# Nanobody design against an HTH crp-type domain

An aspartate on a helix stood out at this site: it formed hydrogen bonds with two different loops of the starting nanobody. It belonged to an HTH crp-type domain-containing protein from Hyphomicrobium, and the surface around it mixed charged and hydrophobic side chains. All structures and binding effects described here were computed, and none was measured.

Target sequence: MQTPQNVAKLIPLKSKEPPQQLKFAPHIGRLAAFLQHHEHLNSHARAEANIIEVRRSDAEIAFHLGISMTALEQCFSELIRQKVIRLRGAFQIEILNSTRLSELARLKP

Starting nanobody (VHH): QLQLVESGGGLVQAGGSMRLSCAASRNILYYAVGWHRQAPGKQRELVAKILDDGTDYADSVKGRFTISRDNTKNTVYLQMNSLKVEDTAVYYCAAKGFLSDPAYWGQGTQVTVSS

In silico complex, binder last:
Amino acid sequence: MQTPQNVAKLIPLKSKEPPQQLKFAPHIGRLAAFLQHHEHLNSHARAEANIIEVRRSDAEIAFHLGISMTALEQCFSELIRQKVIRLRGAFQIEILNSTRLSELARLKP
Amino acid sequence: QLQLVESGGGLVQAGGSMRLSCAASRNILYYAVGWHRQAPGKQRELVAKILDDGTDYADSVKGRFTISRDNTKNTVYLQMNSLKVEDTAVYYCAAKGFLSDPAYWGQGTQVTVSS
Repeated sequence: MQTPQNVAKLIPLKSKEPPQQLKFAPHIGRLAAFLQHHEHLNSHARAEANIIEVRRSDAEIAFHLGISMTALEQCFSELIRQKVIRLRGAFQIEILNSTRLSELARLKP
Repeated sequence: QLQLVESGGGLVQAGGSMRLSCAASRNILYYAVGWHRQAPGKQRELVAKILDDGTDYADSVKGRFTISRDNTKNTVYLQMNSLKVEDTAVYYCAAKGFLSDPAYWGQGTQVTVSS
């Protein structure tokens, strides 16, 4: 399961009934968890463990997370504002504070 | 839609300084923001860009121009020092989401450097 599976109806993050919808998870928590997953994969495969590469459009990310494009932009902006991440050209994102990223990732239900 | 409005252009003597502003209609932290310029009869060229805290400059303006951002005002600035007649152009602000297209453009502001 290296590639994210199609999340039909963009469901929840593994609650019950999965019905299972993503309706209760905070948007920033979903983005944080997405980045954390990529951080883990990159740290095993690359020399610069705190830099991840995301070769997905923001529309693809928004669809995967079940949030609007505007919400995605706001979540990215907030992570930058909190100094959790830094944007580095060429699809690279630097993780500045992995502890805070993990804390934010746990906000999703 | 993200809207960008440039201001601060005008007439200045060679050797002088001028500060351009690009005001955005909303938070632009996610965006790479750049200043471009177009002189009469020439193609538009990138002058400076800022993404997060990283900056980059055209060789022709390095050491003379500084791009900066004030996130509390959603505004990007271009400080232009030691201006030369060849800096005369219409200056445009453009913003592009880090992972997305297309770019958003302002209407431009004229900078004229007289000898």

Numbering is sequential along each chain and follows no antibody scheme. In the starting model, the binder's CDR1 lay along a target helix, where R26 formed a salt bridge with target E73 and L29, Y30 and Y31 packed nearby. CDR2 met target L87 through L51, while CDR3 contributed F98, L99 and S100. Each mutant was compared with its parent, the best design up to that point.

## 1. Y30N+D53F+S100R

Binder Y30 hydrogen-bonded to target D58 and lay against D58, E73 and F76. Binder S100 also bonded to target D58, while D53 in CDR2 only grazed target K83.

The mutant was predicted to be harmful and was set aside. It could not be placed reliably on the target. Replacing both partners of target D58, one of them a large ring, was a plausible cause, although the three effects could not be separated.

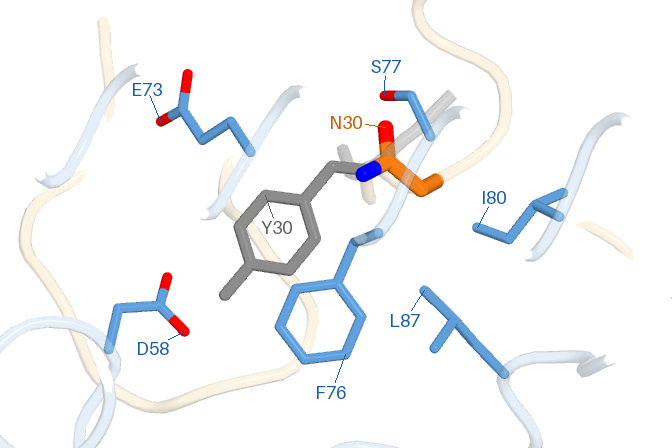
Y30N, with the old side chain in gray, the new one in orange, and target residues including D58, E73 and F76 in blue. Each close-up shows one of several predicted models, with close polar atoms joined by dashes; the text counts only contacts that most of the models share.

## 2. Y30W+F98Y

Two aromatic binder residues changed. Y30 bridged target D58, E73 and F76, and F98 sat among target L87, R88, G89, F91 and I93.

Predicted affinity decreased, so the starting design remained the parent. No dependable binding geometry emerged. Tryptophan lacks the tyrosine hydroxyl that may have served target D58, and tyrosine at 98 would bring a hydroxyl to a largely nonpolar patch. Either could have been responsible.

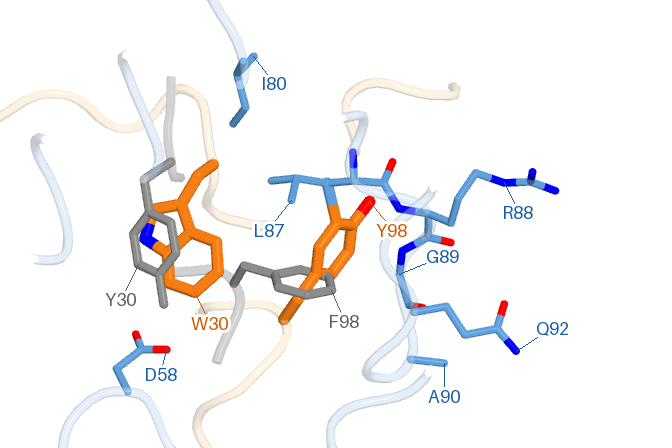
F98Y and Y30W, shown with target residues including D58, I80, L87 and R88.

## 3. D52G+G54S+D101Q

In the binder's CDR2, D52 brushed target I80, I85, R86 and L87. Neither binder G54 nor D101, in CDR3, had a lasting contact.

The combination was expected to enhance affinity and became the parent. G52 and S54 made no consistent contact, Q101 rested on target M69, and binder S100 lost its hydrogen bond to target D58. Removing a carboxylate from beside hydrophobic residues may have lowered the cost of shedding water on binding, but this mutant alone could not assign the credit.

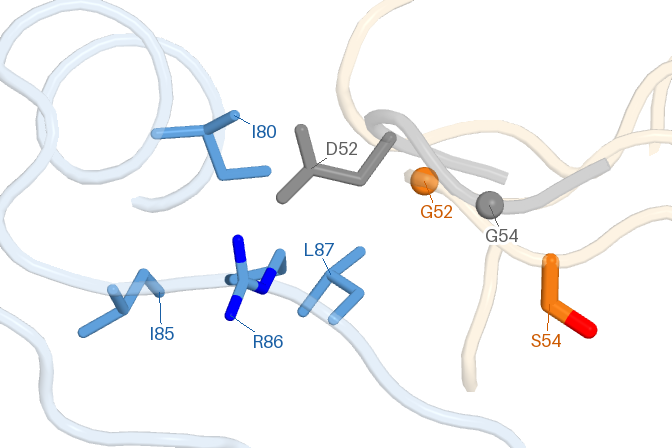
D52G and G54S, with target I80, I85, R86 and L87.

## 4. L99I

Binder L99 packed against target S57 and D58, and its backbone formed a hydrogen bond with the backbone of D58.

The mutation was expected to reduce affinity, and leucine was kept. I99 touched target S57 and F91 but lost both interactions with D58. Isoleucine matches leucine in size but branches at the beta carbon, next to the main chain, which may have hindered the close approach needed for the backbone bond.

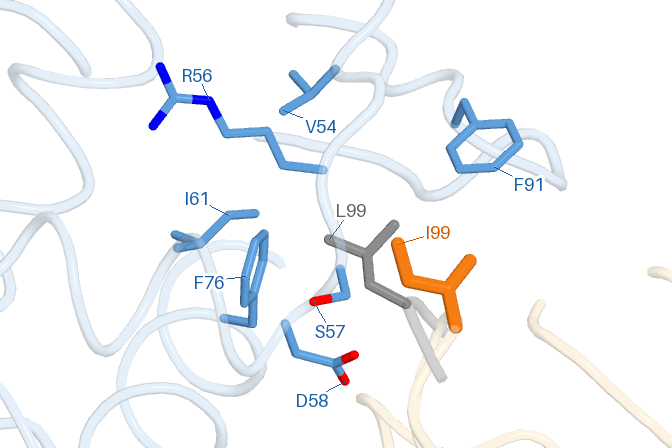
L99I among target residues including S57, D58 and F91.

## 5. L29Y

L29, in the binder's CDR1, lay on the helical surface formed by target S77, I80 and R81.

Tyrosine was predicted to be very damaging and was not adopted. The modelled complex was too uncertain to yield contacts. A long, rigid ring probably could not fit where the smaller leucine had nestled against the helix.

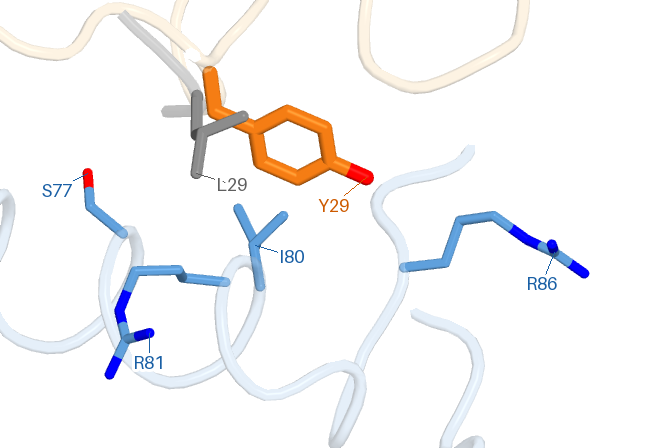
L29Y laid onto the parent's pose, with target S77, I80, R81 and R86.

## 6. N27T+F98T+L99N

Binder N27 hydrogen-bonded to target S77, and F98 contacted target L87, F91 and I93. Binder L99 held its packing against target S57 and D58, along with the backbone bond.

Predicted affinity decreased sharply, and the parent stayed. The mutant had no trustworthy placement. Making two adjacent hydrophobic residues polar likely removed much of the nonpolar surface that CDR3 buried, and the change at 27 may have added to the loss.

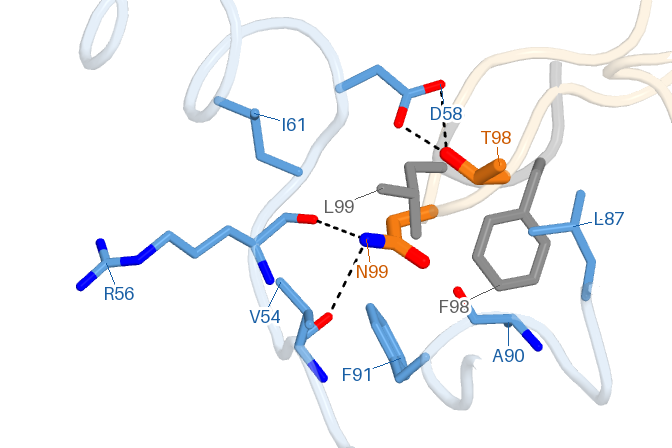
L99N and F98T, with target residues including V54, D58, L87 and F91.

## 7. L29S

Serine replaced binder L29, which spanned target S77, I80 and R81.

The mutation was predicted to be strongly harmful and was dropped. No clear binding mode was found. Serine probably offered too little hydrocarbon to cover target I80. Together with the tyrosine result, this suggested a need for a nonpolar side chain of intermediate size.

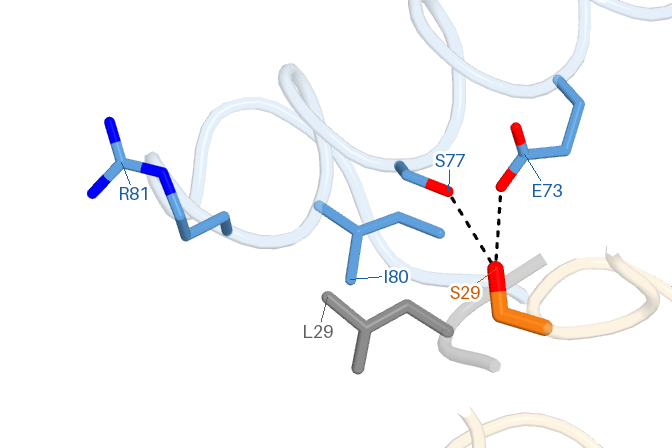
L29S, with target E73, S77, I80 and R81.

## 8. I28T+Q101D

I28, in the binder's CDR1, had no persistent target contact. Binder Q101, here returned to its original aspartate, leaned on target M69.

The pair was predicted to be advantageous and was carried forward. Neither T28 nor D101 steadily touched the target, so the contacts did not explain the gain. The result did suggest that the contact with target M69 was dispensable.

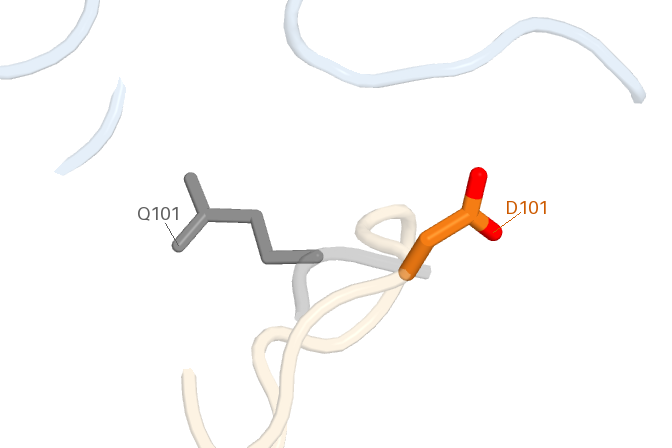
Q101D, with the old binder laid onto the new pose and no target residue near enough to draw.

## 9. D53L+L99V

In this parent, binder D53 formed a salt bridge with target R86. Binder L99 contacted target S57, D58 and F91 and kept its backbone bond to D58.

The mutant was expected to reduce affinity greatly and was discarded. L53 still touched target R86 but could not pair with its charge. V99 kept target S57 and F91 while losing D58, and binder L29 slipped off target S77. Valine thus repeated the pattern of isoleucine, consistent with a penalty for beta branching, although the lost salt bridge may also have mattered.

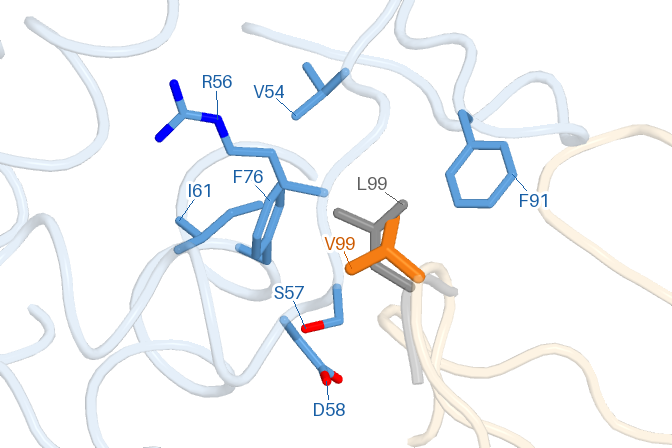
L99V, with target residues including S57, D58 and F91.

## 10. L29Q+F98S+L99Y

Three hydrophobic binder residues changed together: L29 on target S77, I80 and R81; F98 on target L87, G89, F91 and I93; and L99 on target S57, D58 and F91.

The set was predicted to be severely damaging, leaving the parent in place. Its position on the target was unresolved. Polar residues at 29 and 98 probably weakened two separate patches at once, and tyrosine may have crowded the space around 99.

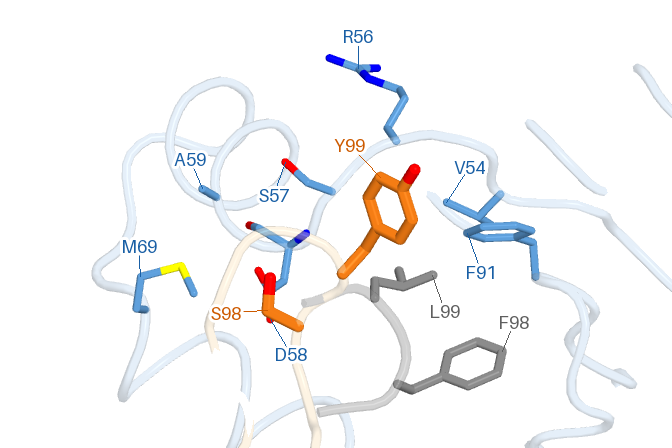
L99Y and F98S laid onto the parent's pose, with target residues including S57, D58 and F91.

## 11. G52F+F98Y

Binder G52 made only glancing contact with target L87, whereas F98 was seated against target L87, G89, F91 and I93.

Predicted affinity fell steeply, and neither mutation was kept. No reliable complex was obtained. A ring at 52 may have collided with the target strand carrying L87. F98Y had now appeared in two unfavorable mutants, but with a companion each time, so its own cost remained uncertain.

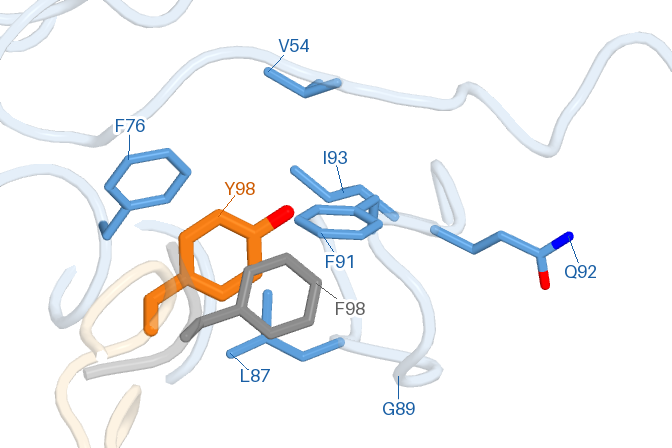
F98Y laid onto the parent's pose, with target residues including L87, G89, F91 and I93.

## 12. G52D

This mutation restored the starting aspartate at binder position 52, where glycine skimmed target L87.

It was predicted to be harmful, and glycine stayed. D52 packed against target R86, but without a salt bridge that might have repaid the partial burial of its charge. Because the reversal was made alone, it supported D52G as a contributor to the gain in mutant 3.

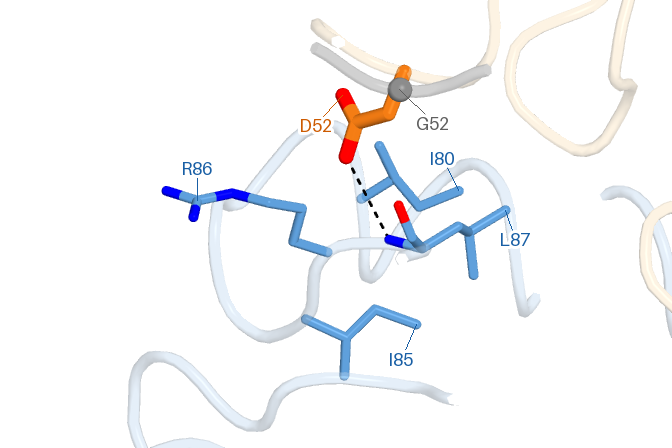
G52D beside target I80, I85, R86 and L87.

## 13. Y30I+F98W

Binder Y30 hydrogen-bonded to target D58 and rested on E73 and F76. Binder F98 occupied the patch formed by target L87, G89, F91 and I93.

The pair was expected to reduce affinity substantially and was not retained. The model left its docking uncertain. Isoleucine could not supply a side-chain hydrogen bond, and tryptophan may have been too bulky for the patch, so hydrophobic character alone seemed insufficient.

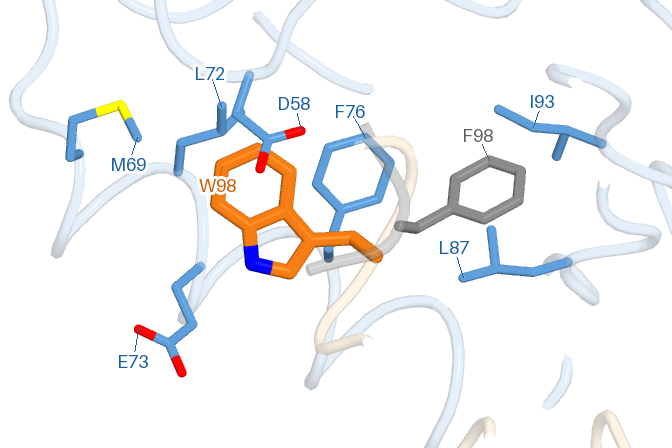
F98W, with target residues including D58, F76, L87 and I93.

## 14. P102K

P102, toward the end of the binder's CDR3, had no stable contact with the target.

Predicted affinity increased greatly, and this mutant became the parent. K102 had no stable contact either, so no direct interaction accounted for the gain. Proline restricts the backbone and lacks an amide hydrogen, and replacing it may have let CDR3 present F98 and L99 more favorably. An effect of the added charge was also possible.

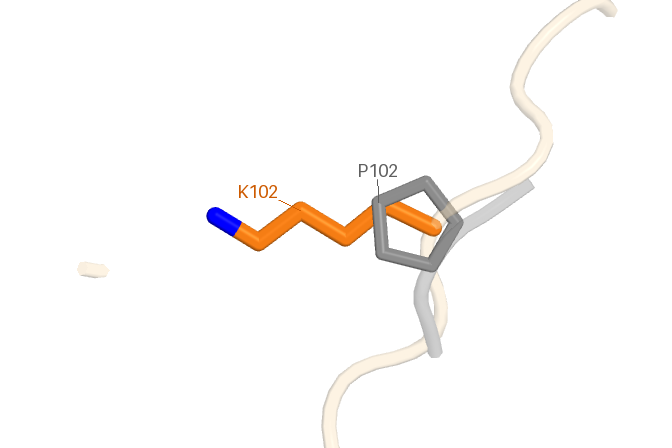
P102K, with no target residue close enough to be shown.

## 15. G52L

Leucine replaced binder G52, which had no regular target contact in the new parent.

The mutation was predicted to be highly damaging and was rejected. The mutant found no convincing fit. As with aspartate and possibly phenylalanine, a side chain here seemed unwelcome, either because space was tight or because CDR2 needed a backbone shape that glycine adopts most easily.

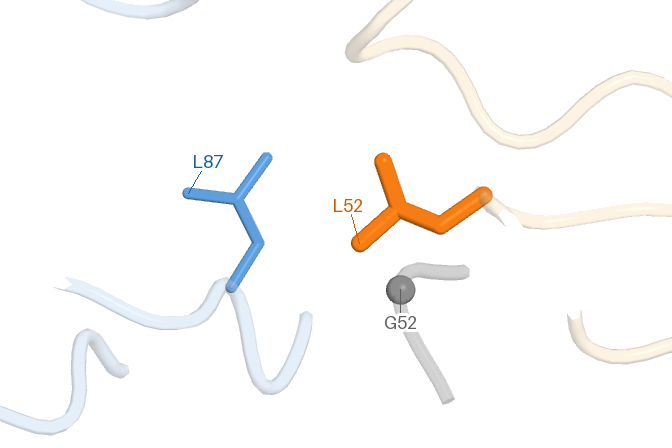
G52L, shown with target L87.

## 16. G52D+K96V+F98A

Binder G52 and K96, the latter in CDR3, made no sustained contact. Binder F98 engaged target L87, R88, F91, Q92 and I93.

Predicted affinity decreased markedly, and the parent was unchanged. A98 reached only target L87, D52 touched target R86, and V96 stayed out of steady contact. Elsewhere, binder L51 gained target R88, and L99 traded target S57 for F76 and F91. These shifts apparently could not offset the missing ring and the return of an aspartate already disfavored on its own.

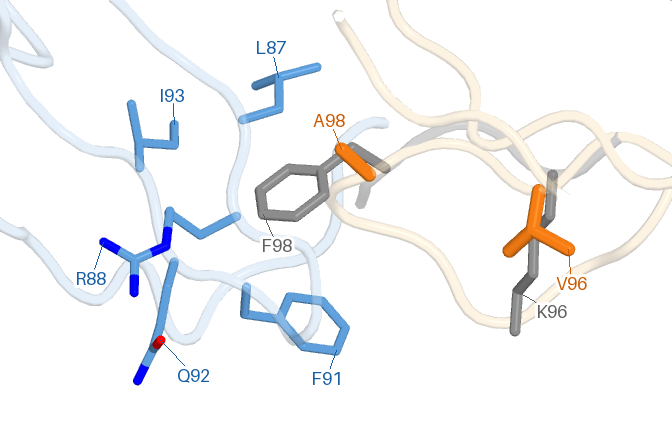
F98A and K96V, with target L87, R88, F91, Q92 and I93.

## 17. L29I+L99D

Binder L29 lay against target S77 and I80. Binder L99 touched target V54, S57 and D58 and made the backbone bond to D58.

The mutant was predicted to be very harmful and was not taken forward. Its binding geometry could not be established. Aspartate at 99 would put a negative charge beside target D58 while removing hydrophobic packing, a likely penalty. The effect of isoleucine at 29 could not be separated from it.

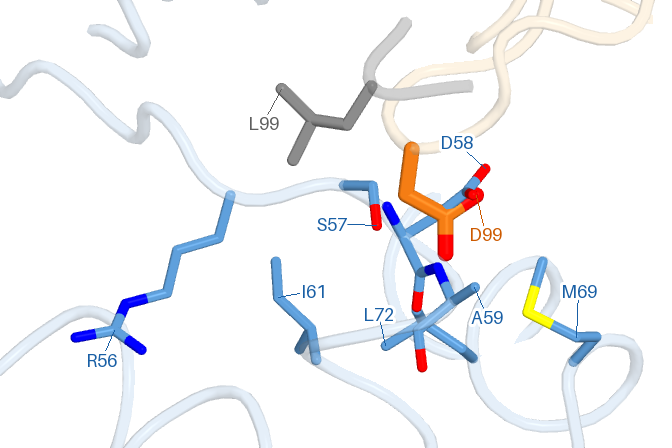
L99D laid onto the parent's pose, with target residues including R56, S57 and D58.

## The final design

The best design was mutant 14, which carried I28T+D52G+G54S+P102K relative to the start. Its predicted affinity was far higher than that of the starting nanobody, and its interface was modelled with confidence.

Final sequence: QLQLVESGGGLVQAGGSMRLSCAASRNTLYYAVGWHRQAPGKQRELVAKILGDSTDYADSVKGRFTISRDNTKNTVYLQMNSLKVEDTAVYYCAAKGFLSDKAYWGQGTQVTVSS

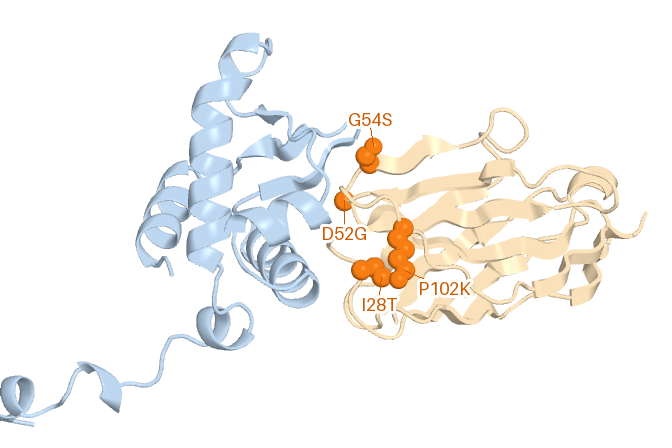
The whole final complex, with the target in pale blue, the binder in pale orange, and side chains that differ from the start as orange spheres.

## What the target wants from a binder

The predictions favored an interface carried by binder positions 29, 30, 98 and 99. Leucine at 29 covered target S77 and I80, and leucine at 99 packed on target V54, S57 and D58 while allowing a backbone bond to D58. Single mutations supported both choices. Tyrosine at 30 combined a hydrogen bond to target D58 with packing on E73 and F76, and phenylalanine at 98 suited the patch around target L87, F91 and I93. The evidence for these two rings came only from combined mutations. Binder R26 and Y31 added polar contacts to target E73, as N27 did to target S77.

The predicted gains came from around this core, most clearly from glycine at binder position 52 and lysine in place of proline at 102. T28 and S54 were never tested alone. The predictions argued against a side chain at 52, a small polar or large aromatic residue at 29, and beta branching at 99. With less certainty, they also disfavored polar or acidic residues at 99 and any of the tested replacements for the rings at 30 and 98.